# Designing a nanobody against ribonuclease VapC

The target is archaeal ribonuclease VapC: MKGKESKLLDSSAWLSYFFGESKKIQAMVESEQLLYTSVISLFEIKRKFLREGIKDGSAALEFIKERSIVVELDEKIAEKAAAISVQKKLHAIDALIYATAIDSNAVLITGDRDFEGIDHAVVIK

The starting nanobody, numbered sequentially rather than by an antibody scheme: EVQLVESGGGLVQPGGSLRLSCAASGRTSYIFEMAWFRQAPGQEREFVAGIDVKDGDTLYADSVRGRFTNSRDNSKNTLYLQMNSLRAEDTAVYYCAATRYIRKDLVTDPSEYQYWGQGTLVTVSS

Folding the sequences together gives this model.
């Protein structure tokens, strides 16, 4: 038994880290634990930084890529996400990110309350 | 974990110069801004100079602009403060600080900084 499960941080979790909004997420990021990130979350984070004029946005994205394993969206994840979206009534982007976490054997870490009550997802405010 | 160690403090006469160093170690890749603060006896800690460690953009307190220069040696993860034309009111403990927070502009509030050195004393006296 290897200890704690791997974690996948979505865009809301990463933004909470960079904006200083969660001590729990800070502890995860600053530890040695294995973290995953969906490529979709890179899109969401970059879009927010561009929209808000954040000058360090490129450096923040490079940190995510260095600190975590970025998981690409492939056919297996896409088809799994479609089933999850219907079964759990999740929006498309949420279902893709959740499917990425499941495919990576990781617990989804999110600030999005749409995941409350969903197994293998932990909502952190 | 980020550790910051200051050095270079000492006694200097008015009009003199001194260079402070701050060596950063540990996981420095998530640091976005470093700064110097200072605290004189009986005073609150005040911002002196800051630098965006990713693009080199700098900000100085009005009281030191033109006299102090912030610079960074990326190969050594070291921040420098060159202090020229020193005055008695520059006497203080100087602290190096770093923040992982992303903000639109360089920040001057000490509460925005998570990592602090232990400080180095600068005394300007005849």
């Amino acid at each position: 038994m290897k200890g704690k499960e791997s974690k996948l941080l979505d865009s809301s979790a990463w933004l909470s880290y960079f904006f200083g909004e969660s001590k729990k997420i800070q502890a995860m990021v600053e530890s040695e634990q294995l973290l995953y990130t969906s490529v979709i979350s890179l899109f969401e984070i970059k879009r927010k930084f561009l929209r808000e004029g954040i000058k360090d946005g490129s450096a923040a994205l490079e940190f995510i890529k260095e600190r975590s394993i970025v998981v690409e969206l492939d056919e297996k994840i896409a088809e799994k996400a479609a089933a999850i979206s219907v079964q759990k009534k999740l929006h498309a982007i949420d279902a893709l990110i959740y499917a990425t976490a499941i495919d990576s054997n990781a617990v989804l870490i999110t600030g999005d309350r749409d995941f409350e009550g969903i197994d293998h997802a932990v909502v952190i405010k | 974990e980020v550790q910051l160690v200051e050095s270079g403090g000492g006694l200097v006469q008015p009009g003199g110069s001194l260079r402070l160093s701050c060596a950063a170690s540990g996981r420095t890749s998530y640091i976005f801004e470093m700064a110097w603060f200072r605290q004189a006896p009986g005073q609150e800690r005040e911002f002196v100079a800051g630098i965006d460690v990713k693009d080199g953009d700098t900000l100085y307190a009005d009281s030191v602009r033109g006299r102090f220069t912030n610079s960074r040696d990326n190969s050594k993860n070291t921040l420098y403060l060159q202090m020229n034309s020193l005055r008695a009111e520059d006497t203080a403990v100087y602290y190096c600080a770093a923040t992982r927070y992303i903000r639109k502009d360089l920040v001057t509030d000490p509460s925005e900084y998570q990592y602090w050195g232990q400080g180095t004393l600068v005394t300007v006296s005849s």

Every structure and binding effect here is a computed prediction, not an experimental finding.

## Tyr30→Met

Is Tyr30→Met, in the binder's CDR1 loop, likely to make it stickier? No, binding is predicted to stay about the same. Tyrosine rests against target Phe63; methionine keeps that contact and also reaches target Glu30. Binder Arg27 and Ser29 gain hydrogen bonds, but more contacts need not mean a better design. The starting sequence remains the incumbent, our best so far.

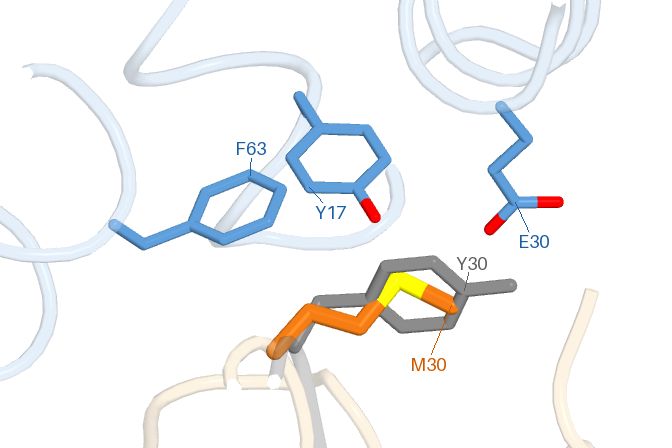
Tyr30→Met near target Tyr17, Glu30 and Phe63, with the old side chain gray, the new one orange and target residues blue. These views use one predicted model apiece and draw its polar contacts as dashes; the description keeps to bonds found in a majority of the models.

## Asp52→Arg

How does Asp52→Arg, in CDR2, change affinity? It is predicted to raise it. Aspartate pairs with target Lys55 but sits near the negative target Asp56. Arginine reverses the arrangement, forming a salt bridge with Asp56 and lying against both residues. That pairing and the longer side chain's packing apparently outweigh repulsion from Lys55. We keep the mutation.

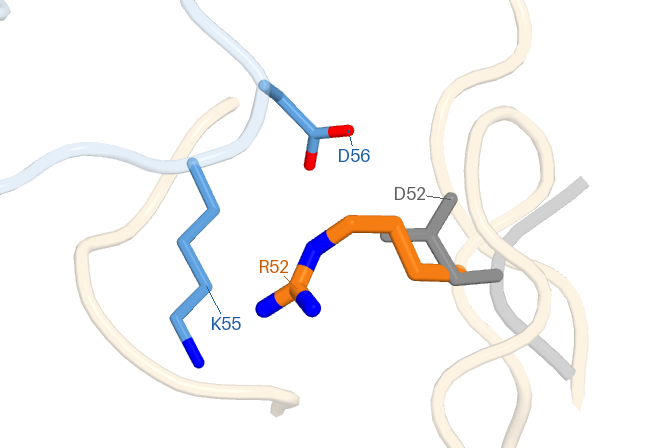
Asp52→Arg beside target Lys55 and Asp56.

## Phe32→Trp

Is Phe32→Trp, in CDR1, worth making? Probably, yes: a gain in binding is predicted. Phenylalanine contacts target Phe18, Ala59 and Ala60, and tryptophan extends to target Asp56 as well. The larger ring plausibly covers this mostly nonpolar patch better. Trp32 joins the incumbent.

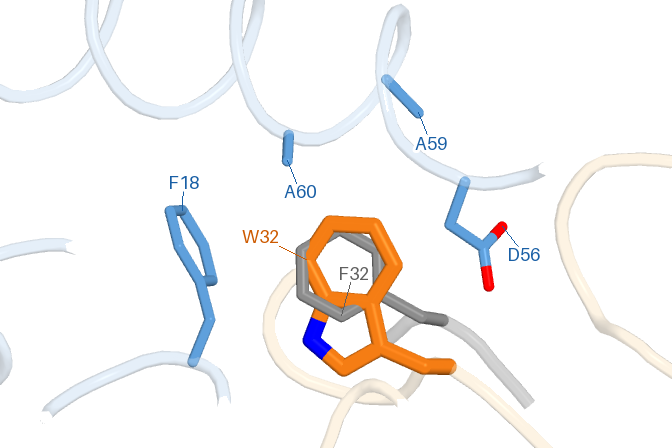
Phe32→Trp with target Phe18, Asp56, Ala59 and Ala60.

## Ser29→Lys/Trp32→Phe/Arg52→Asn/Tyr101→Gln

Does the Ser29→Lys/Trp32→Phe/Arg52→Asn/Tyr101→Gln variant hold on as well as the incumbent? No, its predicted hold is far weaker, and it cannot be placed reliably on the target. Binder Ser29 only grazes target Phe63, but this step also removes both earlier gains and the CDR3 ring lying on target Phe19 and Gly20. We cannot blame any one mutation, and we keep none.

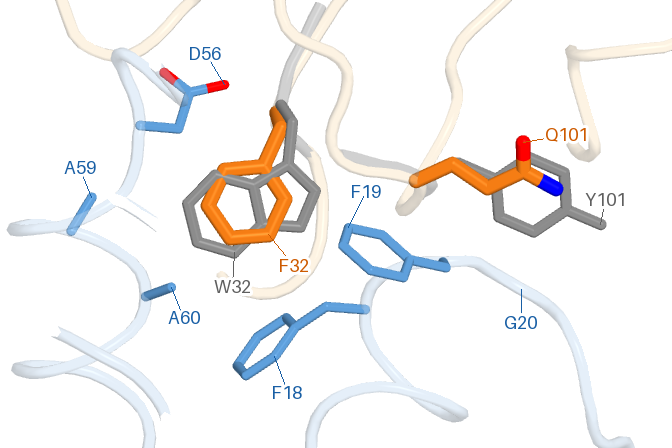
Trp32→Phe/Tyr101→Gln with target Phe18, Phe19, Gly20, Asp56, Ala59 and Ala60.

## Tyr30→Ile

Is Tyr30→Ile likely to make the binder stickier? No, little change is expected. In the incumbent, tyrosine touches target Tyr17, Glu30 and Phe63, while isoleucine touches only Phe63. Nonpolar contact with that ring may be enough here. The incumbent stands.

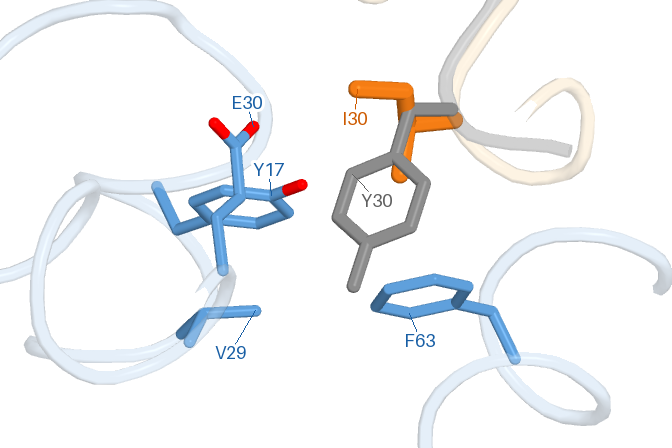
Tyr30→Ile near target Tyr17, Val29, Glu30 and Phe63.

## Trp32→Arg/Arg100→Val/Ile102→Leu/Lys104→His

What does Trp32→Arg/Arg100→Val/Ile102→Leu/Lys104→His do to affinity? It sharply lowers predicted affinity, leaving no dependable binding geometry. In the incumbent's CDR3, Arg100 bonds to target Gln26 and Glu30, Ile102 packs and pairs backbones with target Phe18, and Lys104 hardly reaches the target. Losing Arg100's bonds or putting a charge on Trp32's nonpolar patch could each be costly, but this step cannot separate them. We discard the set.

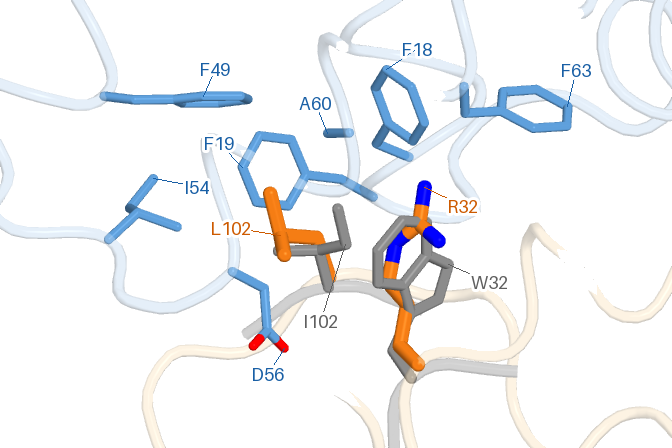
Trp32→Arg/Ile102→Leu amid target residues including Phe18, Ile54, Asp56 and Ala60.

## Tyr101→Phe

Is Tyr101→Phe worthwhile? Not for binding, where no real change is expected. The ring stays on target Gly20 but leaves Phe19, while binder Arg100 gains a hydrogen bond to the backbone of target Tyr17. The hydroxyl seems dispensable, and the incumbent is unchanged.

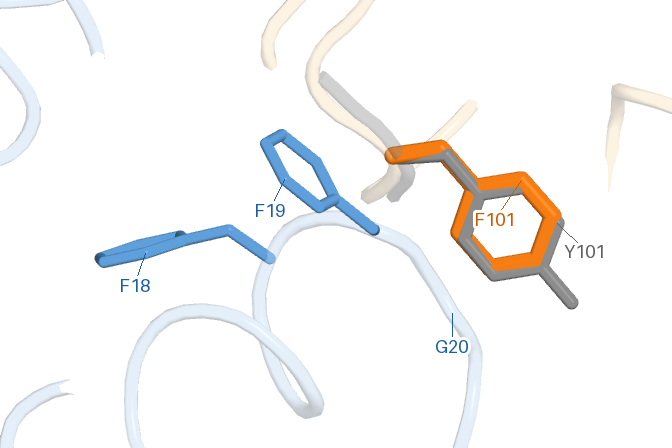
Tyr101→Phe beside target Phe18, Phe19 and Gly20.

## Glu33→Gln/Asp55→Leu/Tyr101→Phe/Tyr113→Phe

Does the binder hold on as well with Glu33→Gln/Asp55→Leu/Tyr101→Phe/Tyr113→Phe? Yes, and it is predicted to hold even better. In CDR2, leucine settles against target Lys55, which aspartate only brushes, although binder Asp57 loses its salt bridge to that lysine. Phe101 stays on target Gly20, and binder positions 33 (CDR1) and 113 (CDR3) make no lasting contact before or after. New packing or less negative charge might help, but neither is isolated. All four mutations carry forward.

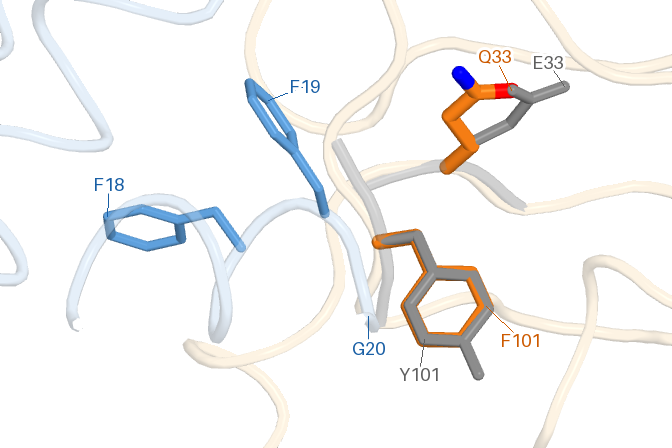
Glu33→Gln/Tyr101→Phe with target Phe18, Phe19 and Gly20.

## Tyr30→Ile/Trp32→Phe/Arg52→Asn/Lys104→Gly

Should we expect a stickier binder from Tyr30→Ile/Trp32→Phe/Arg52→Asn/Lys104→Gly? No, it is predicted to be far less sticky. Asn52 offers target Asp56 a hydrogen bond in place of a salt bridge, and Phe32 meets tryptophan's partners with a smaller ring. Ile30 loses target Glu30, and Gly104 gives up only glancing contacts. The earlier single mutations point toward positions 32 and 52, though that is an inference. We keep the incumbent.

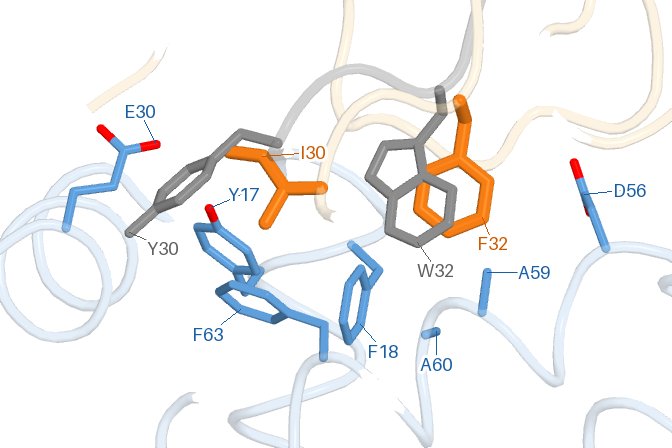
Tyr30→Ile/Trp32→Phe amid target residues including Phe18, Glu30, Asp56 and Phe63.

## Leu55→Ser

How does Leu55→Ser change affinity? The prediction leaves it about level. Serine gives up the packing against target Lys55, while binder Arg52 and Asp57 regain their contacts with that lysine. Either these compensate or leucine contributes little. The incumbent retains Leu55.

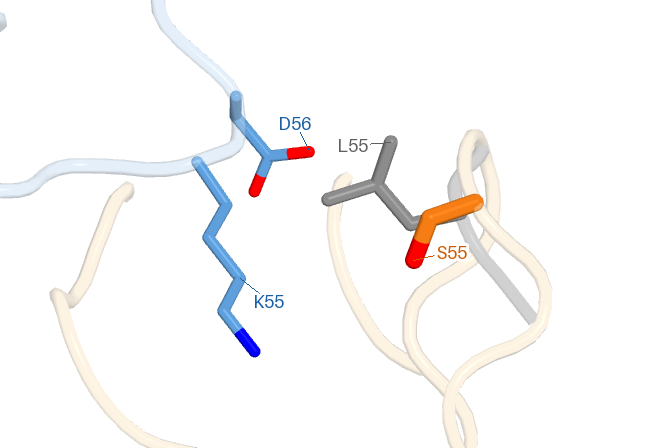
Leu55→Ser near target Lys55 and Asp56.

## Arg100→Glu

Is Arg100→Glu worth making? Probably not: binding is predicted to fall steeply. Arginine lies against target Tyr17 and Gln26, hydrogen-bonds to both, and forms a salt bridge with target Glu30. The variant finds no trustworthy placement, plausibly because glutamate cannot donate those hydrogen bonds and would face another acid. Arg100 stays.

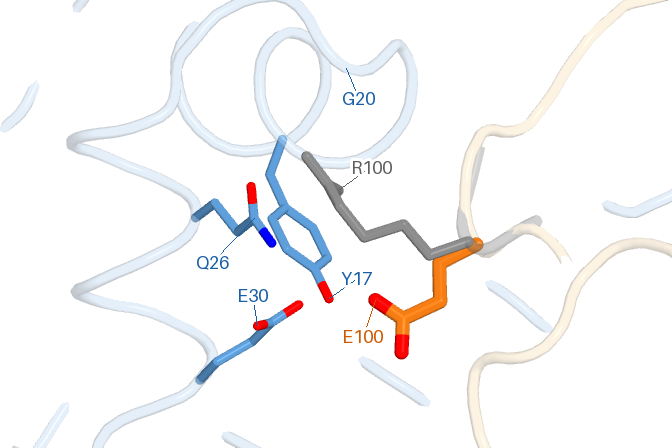
Arg100→Glu laid onto the incumbent's pose, with target Tyr17, Gly20, Gln26 and Glu30.

## Lys54→Asp

Does the binder hold on as well with Lys54→Asp in CDR2? No, it is predicted to hold less well. Both side chains touch target Ala59, but aspartate brings a negative charge close to target Asp56. Repulsion is the likely cost, echoing position 52. We keep the lysine.

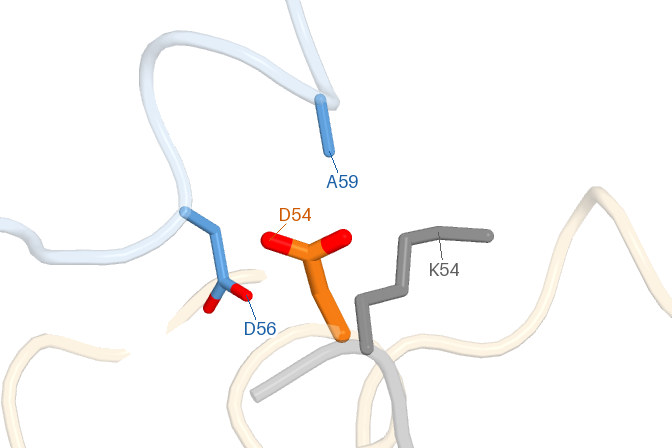
Lys54→Asp beside target Asp56 and Ala59.

## Tyr30→Arg/Leu55→Phe/Arg100→Lys/Lys104→Met

Is Tyr30→Arg/Leu55→Phe/Arg100→Lys/Lys104→Met likely to add stickiness? No, predicted binding is much weaker, and the new contacts are too uncertain to read. Lys100 preserves the charge but lacks the branched head with which arginine can bond several partners. The step also replaces binder residues resting on target Phe63 and Lys55, so position 100 is only a suspect. The incumbent stands.

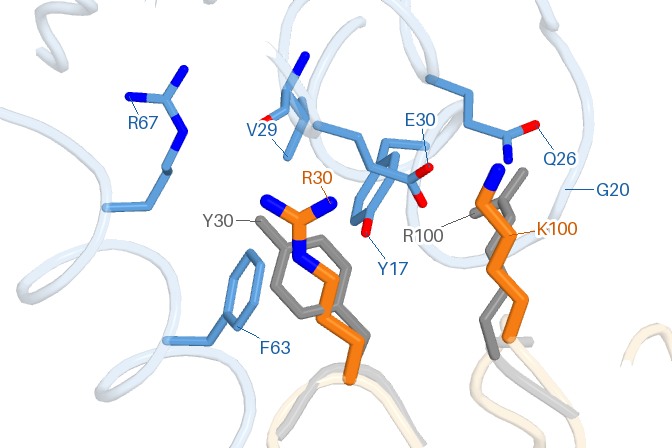
Tyr30→Arg/Arg100→Lys laid onto the incumbent's pose, with target residues including Tyr17, Gln26, Glu30 and Phe63.

## Arg100→Tyr

What happens to affinity with Arg100→Tyr? It is predicted to drop greatly, with no convincing bound arrangement. Tyrosine can pack and donate a hydrogen bond, but cannot form a salt bridge with target Glu30. As with glutamate, losing arginine's network with target Tyr17, Gln26 and Glu30 is the likely cause. We reject the mutation.

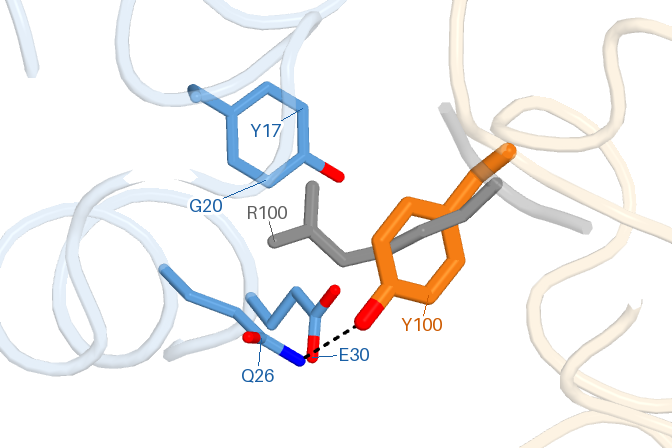
Arg100→Tyr with target Tyr17, Gly20, Gln26 and Glu30.

## Arg27→Tyr/Tyr30→Ile/Trp32→Met/Leu55→Trp

Would Arg27→Tyr/Tyr30→Ile/Trp32→Met/Leu55→Trp be worth it? Probably not: a large loss of binding is predicted. In CDR1, Arg27 bonds to the backbone of target Glu30 and pairs with target Glu32, whereas tyrosine merely skims target Arg67. Met32 loses target Ala60, and Ile30 trades target Glu30 for Tyr17. Trp55 adds a hydrogen bond to the backbone of target Lys55, but this and other new bonds apparently cannot compensate. No single cause is isolated, and the incumbent stays.

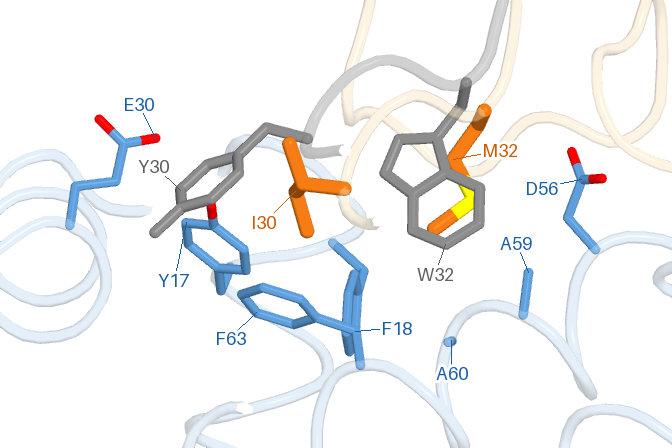
Tyr30→Ile/Trp32→Met amid target residues including Tyr17, Phe18, Glu30, Ala60 and Phe63.

## Phe32→Trp/Glu33→Gln/Asp52→Arg/Asp55→Leu/Tyr101→Phe/Tyr113→Phe

These mutations give the best design overall, predicted to bind far better than the start: EVQLVESGGGLVQPGGSLRLSCAASGRTSYIWQMAWFRQAPGQEREFVAGIRVKLGDTLYADSVRGRFTNSRDNSKNTLYLQMNSLRAEDTAVYYCAATRFIRKDLVTDPSEFQYWGQGTLVTVSS

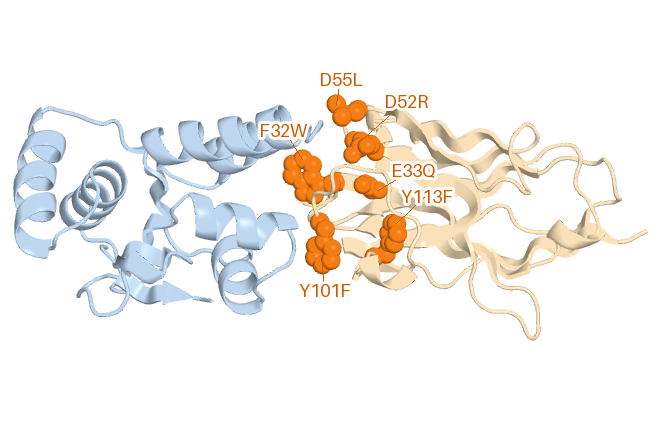
The final complex, target pale blue and binder pale orange, with side chains that differ from the start as orange spheres.

So what does VapC want from a binder? The predictions favor arginine at position 100, linking target Tyr17, Gln26 and Glu30; tryptophan at 32, covering target Phe18, Ala59 and Ala60; and arginine at 52, paired with target Asp56. Binder Arg27, Ile102 and Arg103 also hydrogen-bond to the target's backbone, though none is tested alone.

Other binder positions appear more forgiving: 30 accepts tyrosine, methionine or isoleucine against target Phe63, 55 accepts leucine or serine, and 101 accepts tyrosine or phenylalanine. The predictions argue against replacing Arg100, shrinking Trp32, or placing an acidic side chain at binder position 52 or 54, beside target Asp56.